Side-chain swaps in a minibinder against a Streptomyces ANTAR domain-containing protein

The starting design is a 90-residue minibinder with three helices, and it lays the second and third against a mostly helical surface of its target, an ANTAR domain-containing protein from an unclassified Streptomyces.

Target sequence: MHLESQSHSPAALEALTLLRGALRNGYAPASDTQLDAAIIHLRDMLGDDKAARCALLWAMTHAAELSVGVAAQAYDLSPDAVLDQVTIGLQRVDSMH

Starting design: SSPSVEQLSEIFEELVAEAKEKKYSSKRKEIIDNLISQTKASIRLIKKLEEEAEEEEEDEEIEEEIEFAKSILKIFLVLLERPIFNPPPN

The binder's Leu45, Phe68 and Ile72 cover a hydrophobic patch formed by target Leu56, Leu57 and Met60, while its Ile75, Val78 and Leu79 gather around target Val86. Salt bridges flank these contacts. All structures here are modelled, and each effect on binding is a computed judgement of the predicted interface, with nothing measured. Each step starts from the working design, the best one so far.

What happens with lysine in place of Arg44 and histidine in place of Leu49, both in the binder's second helix? Arg44 forms salt bridges with target Asp32 and Asp36, and Leu49 rests against target Arg53. Predicted affinity decreases sharply, and the starting design stays. The variant cannot be placed reliably on the target, so there are no contacts to show which swap is responsible.

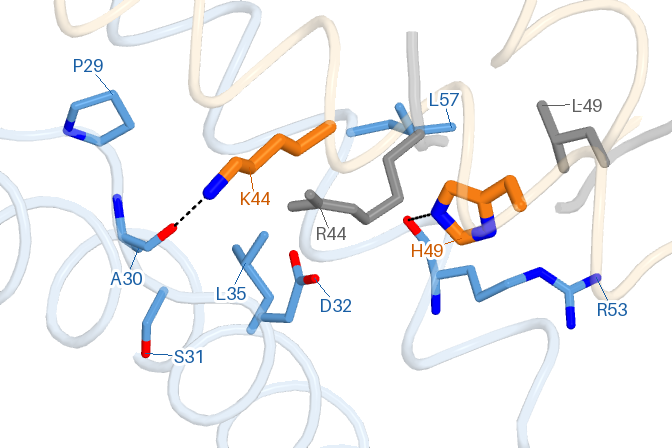
Lysine in place of Arg44 and histidine in place of Leu49, with old side chains gray, new ones orange, and target residues, including Asp32 and Arg53, blue. Here and below, any dashes link polar atoms that lie close in one sampled model; only those that persist from model to model count as bonds in the text.

How does the third helix respond to methionine in place of Phe68, threonine in place of Phe76 and tyrosine in place of Val78? Phe68 touches target Leu57, Phe76 covers target Ala63 and Ala64, and Val78 meets target Val86, Gly89 and Leu90. The variant is a far poorer predicted binder and is dropped. No dependable binding arrangement emerges. Reshaping so much of the hydrophobic face probably spoils its fit, though no single swap can be blamed.

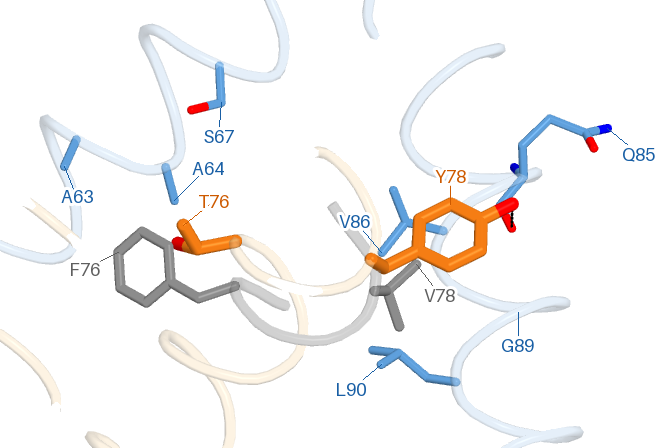
Tyrosine in place of Val78 and threonine in place of Phe76, near target Ala63, Ala64, Val86 and Leu90.

What about threonine in place of Glu65? This third-helix glutamate lies against target Arg53 and Leu57 and pairs its charge with the arginine. The predicted effect is negative, so glutamate stays. The variant's placement is uncertain, but a short, branched side chain plausibly gives up the salt bridge without offering enough surface in return.

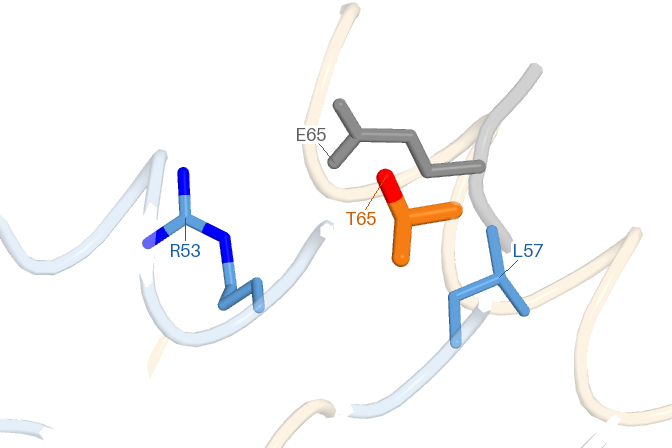
Threonine in place of Glu65, beside target Arg53 and Leu57.

What follows from leucine in place of Arg82, a residue late in the third helix with no consistent target contact? Predicted affinity increases, and the swap enters the working design. Leu82 lies against target Tyr75 and Gln85 and makes a backbone hydrogen bond to that tyrosine, which the binder's Pro83 now also touches. A nonpolar side chain seems to suit the aromatic ring better than the flexible, charged arginine does.

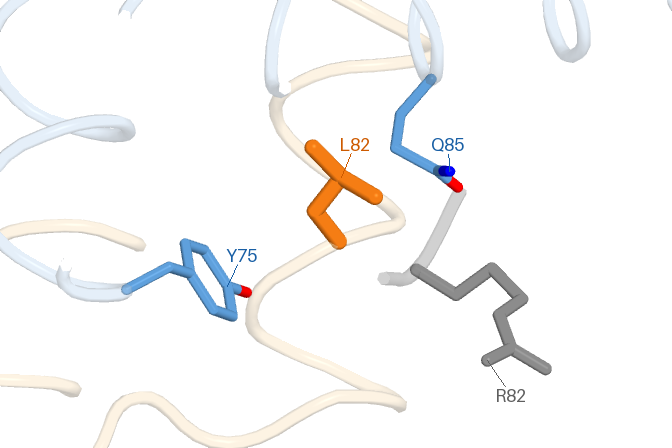
Leucine in place of Arg82, beside target Tyr75 and Gln85.

How does the design fare with serine in place of Thr39, phenylalanine in place of Pro83 and leucine in place of Asn86? Thr39, in the second helix, has no lasting target partner. Pro83 touches target Tyr75, and Asn86, in the tail loop, hydrogen-bonds to it through the backbone. The result is a better predicted binder, and all three swaps carry forward. Phe83 spreads over target Ala71, Ala74 and Tyr75, while Leu86 keeps the backbone bond and adds packing against the tyrosine. Ser39 remains unengaged, and Ile75 loses touch with target Leu90. The added nonpolar cover is the likely benefit, though the swaps are not tested separately.

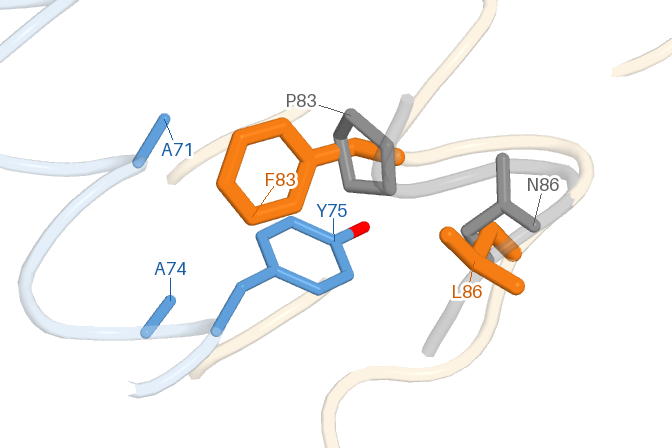
Phenylalanine in place of Pro83 and leucine in place of Asn86, with target Ala71, Ala74 and Tyr75.

What comes of valine in place of the binder's Leu35 together with isoleucine in place of Glu65? The leucine, in the second helix, only grazes target Ser67, while Glu65 contacts target Leu57 and bridges to target Arg53. The predicted effect is strongly negative, and neither is kept. Val35 still grazes the serine, and Ile65 touches both old partners without the salt bridge. Phe83 also slips off target Ala74. An uncompensated loss of charge pairing may contribute, as may putting two beta-branched residues into helices.

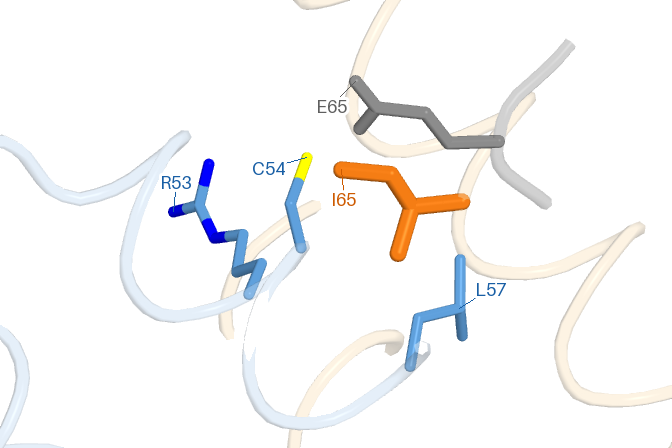
Isoleucine in place of Glu65, with target Arg53, Cys54 and Leu57.

What does valine in place of Ala69 do, where the third helix meets target Met60? Predicted affinity is about the same, and alanine stays. Val69 only brushes target Leu57, Ile72 gains contact with target Ala64, and Ser1 loses a backbone hydrogen bond to target His97. The extra bulk appears to rearrange contacts without improving the fit.

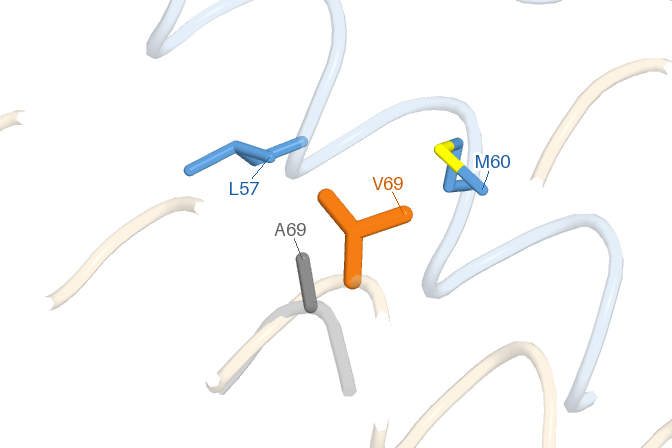
Valine in place of Ala69, near target Leu57 and Met60.

What is the effect of methionine in place of both Arg44 and Glu81? Arg44 leans on target Asp32 and Leu35 and pairs with target Asp32 and Asp36, while Glu81, in the third helix, pairs with target Arg92. The predicted effect is roughly neutral, and the working design stands. Met44 lies along target Ser31, Asp32 and Leu35, and Met81 reaches target Met96. Either these salt bridges add little, or the new packing offsets their loss.

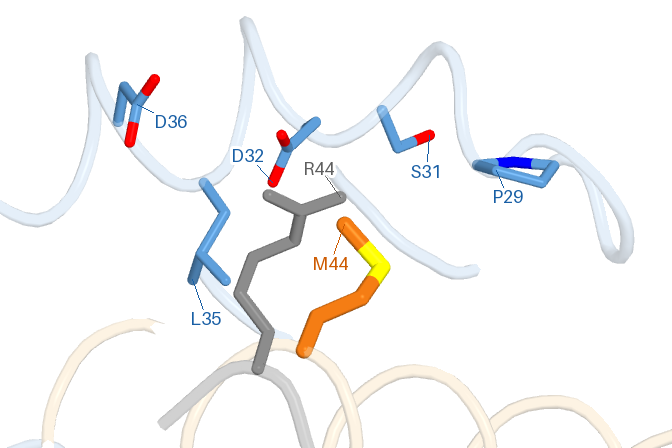
Methionine in place of Arg44, with target Ser31, Asp32, Leu35 and Asp36.

Where does a step with glutamate in place of Lys74 and methionine in place of Phe83 lead? Lys74, in the third helix, runs along target Leu90 and Val93 to a salt bridge with target Asp94, and Phe83 covers target Ala71, Ala74 and Tyr75. This is a poorer predicted binder, and it is set aside. Glu74 keeps the packing but brings its negative charge near the aspartate, and neither Met83 nor the binder's Pro88 now reaches target Ala74. Repulsion and thinner cover could both matter.

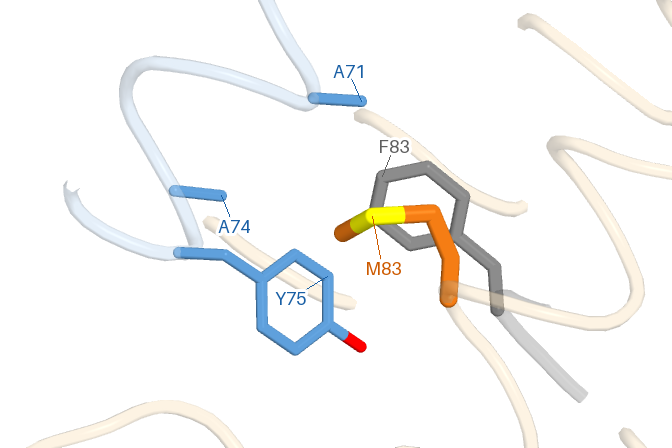
Methionine in place of Phe83, with target Ala71, Ala74 and Tyr75.

What about methionine in place of Gln7 and aspartate in place of Glu81? Gln7, in the first helix, skims target His97, and Glu81 bridges to target Arg92. Predicted affinity hardly moves, and neither swap is adopted. Met7 settles against the histidine and Pro3 picks up target Val93, while the shorter Asp81 has no regular partner. Small gains and losses may cancel.

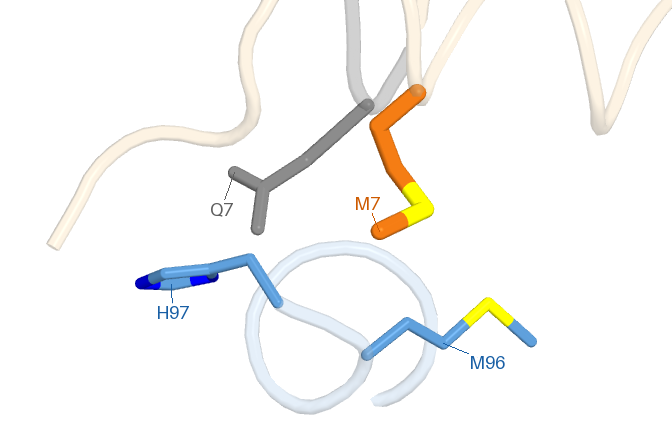
Methionine in place of Gln7, near target Met96 and His97.

How do tryptophan in place of Glu65 and tyrosine in place of Leu86 compare with the working design? Glu65 engages target Arg53 and Leu57, and Leu86 sits against target Tyr75. The variant is a comparable predicted binder and is not carried forward. Trp65 has no salt bridge but spans target Lys50, Arg53, Cys54 and Leu57, while Tyr86 keeps only the backbone hydrogen bond. The broad indole ring may repay the lost charge pair in a way that threonine and isoleucine cannot, although the second swap clouds the comparison.

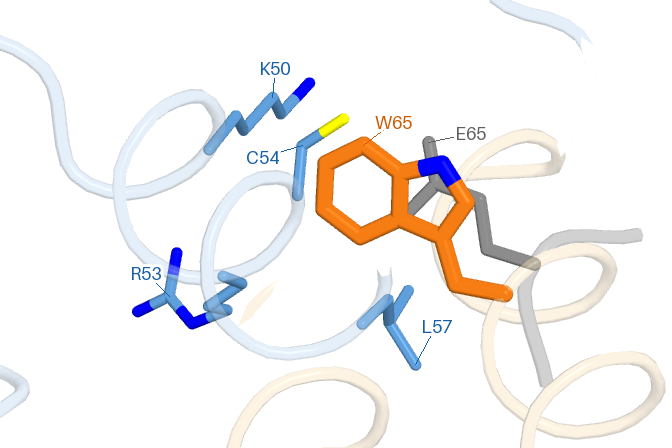
Tryptophan in place of Glu65, with target Lys50, Arg53, Cys54 and Leu57.

What results from lysine in place of Ile72, serine in place of Lys74 and alanine in place of Pro89? Ile72 touches target Met60, Lys74 engages target Leu90, Val93 and Asp94, and Pro89, in the tail, meets target Tyr75. Predicted affinity decreases, and the swaps are discarded. Lys72 lies on target Met60 and Thr61, Ser74 retains only target Leu90, and Ala89 keeps the tyrosine contact while adding a backbone hydrogen bond with target Ala74. Val78 and Leu79 also lose some packing. A charge on the hydrophobic patch and the missing salt bridge are both plausible costs.

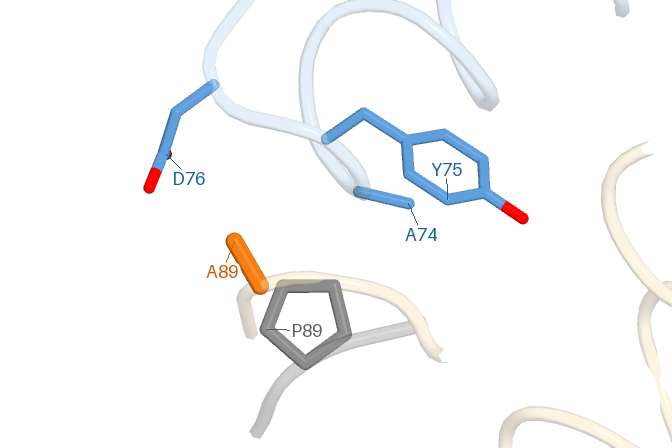
Alanine in place of Pro89, near target Ala74, Tyr75 and Asp76.

What happens with lysine in place of Ala41 and glutamate in place of Asp59? Ala41, in the second helix, makes glancing contact with target Leu23 and Leu35, and Asp59, in the third, has no stable target contact. The predicted effect is positive, and both join the working design. Lys41 hydrogen-bonds to the backbone of target Gly26 and rests on target Pro29, although Lys48 lets go of target Ile39. Glu59 stays unengaged, so the lysine's reach into this target loop is the likelier explanation, but no variant isolates it.

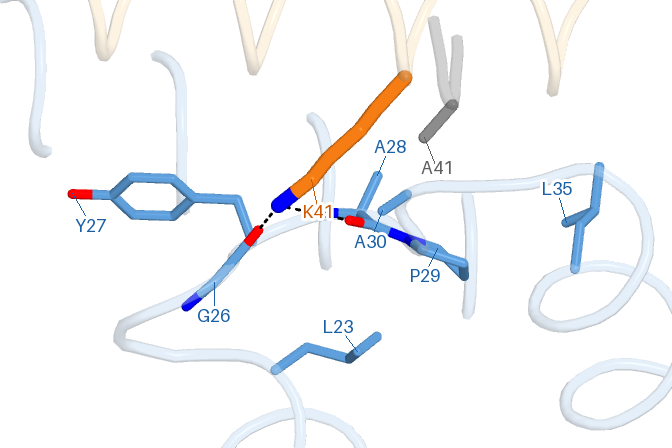
Lysine in place of Ala41, with target Leu23, Gly26, Pro29 and Leu35.

What does proline in place of Leu45 do, where the second helix presses against target Leu56 and Met60? Predicted affinity decreases steeply, and leucine stays. The variant has no trustworthy modelled position on the target. Proline lacks the backbone amide hydrogen that a helix uses, so it probably distorts the helix as well as removing a hydrophobic contact.

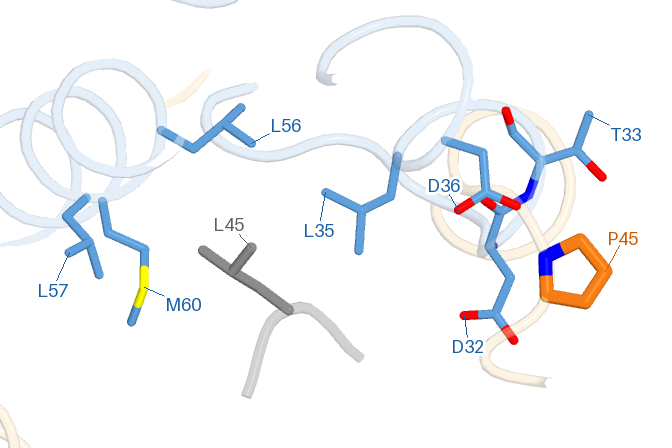
Proline in place of Leu45, overlaid on the earlier design's pose, near target Leu35, Leu56 and Met60.

How about isoleucine in place of Glu52? This second-helix glutamate pairs with target Arg43 and Arg53 in the starting design, but by now only brushes the latter. Predicted affinity is essentially unchanged, and the swap is left out. Ile52 finds no consistent partner, while Lys48 regains target Ile39. The position seems to contribute little in this setting.

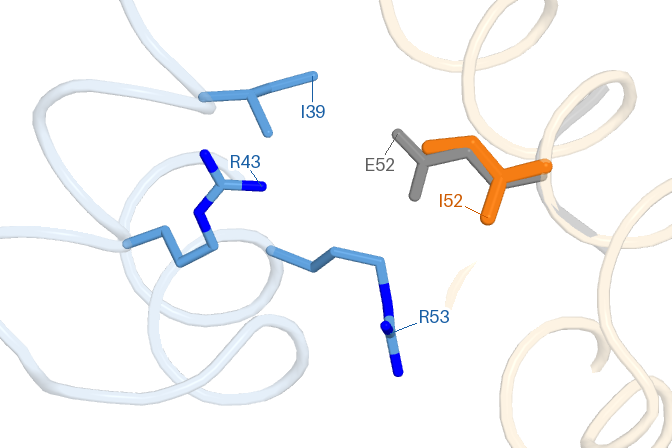
Isoleucine in place of Glu52, near target Ile39, Arg43 and Arg53.

What if proline in place of Leu45 comes with lysine in place of Pro89? Leu45 contacts target Leu56 and Met60, and Pro89 contacts target Tyr75. The variant is a much poorer predicted binder and is dropped. Its placement is again unreliable. Pro45 alone causes a large decrease, so this step says little about Lys89.

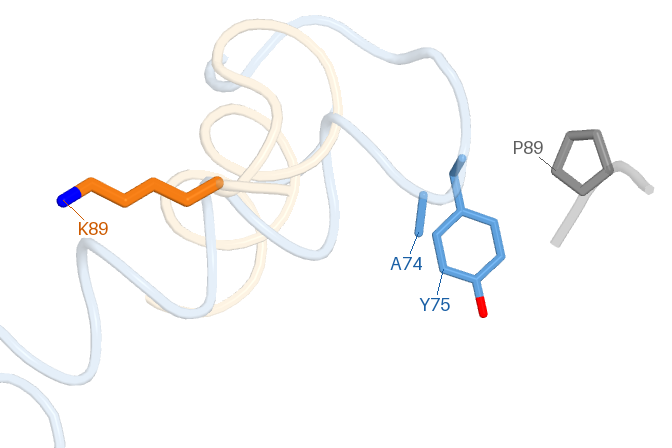
Lysine in place of Pro89, overlaid on the earlier design's pose, near target Ala74 and Tyr75.

The best design overall is the one carrying Ser39, Lys41, Glu59, Leu82, Phe83 and Leu86. It is a far better predicted binder than the starting design, and its interface is modelled with confidence.

Final design: SSPSVEQLSEIFEELVAEAKEKKYSSKRKEIIDNLISQSKKSIRLIKKLEEEAEEEEEEEEIEEEIEFAKSILKIFLVLLELFIFLPPPN

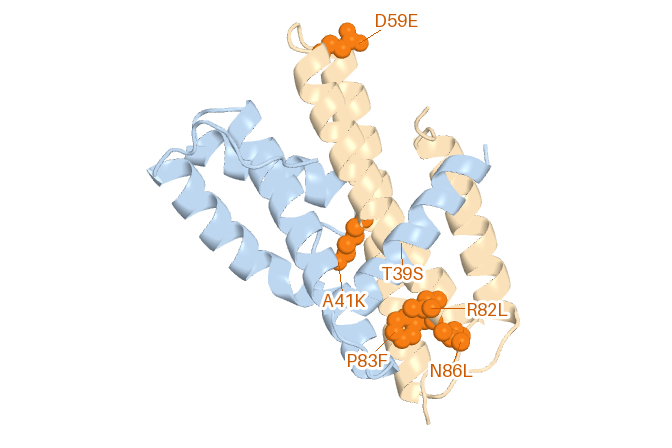
The whole final complex, with the target pale blue, the binder pale orange and side chains that differ from the start as orange spheres.

The predictions favor a binder that keeps a continuous hydrophobic face: Leu45, Phe68 and Ile72 over target Leu56, Leu57 and Met60, Phe76 over target Ala63 and Ala64, and Ile75, Val78 and Leu79 around target Val86. They also favor enclosing target Tyr75 with nonpolar side chains. Leucine at binder position 82 has the most direct support, while phenylalanine at 83 and leucine at 86 are supported as part of a group.

At the edges, the favored design has lysine at 41 reaching the backbone of target Gly26, lysine at 74 facing target Asp94, and glutamate at 65 facing target Arg53, where tryptophan also appears tolerable. Binder positions 7, 52, 69 and 81 accept the swaps tried with little predicted change, as 44 does methionine. The predictions argue against proline at 45 and beta-branched residues at 65. Less directly, since the evidence comes from combined swaps, they discourage an acid at 74, a charge at 72 and reshaping several central hydrophobic residues at once.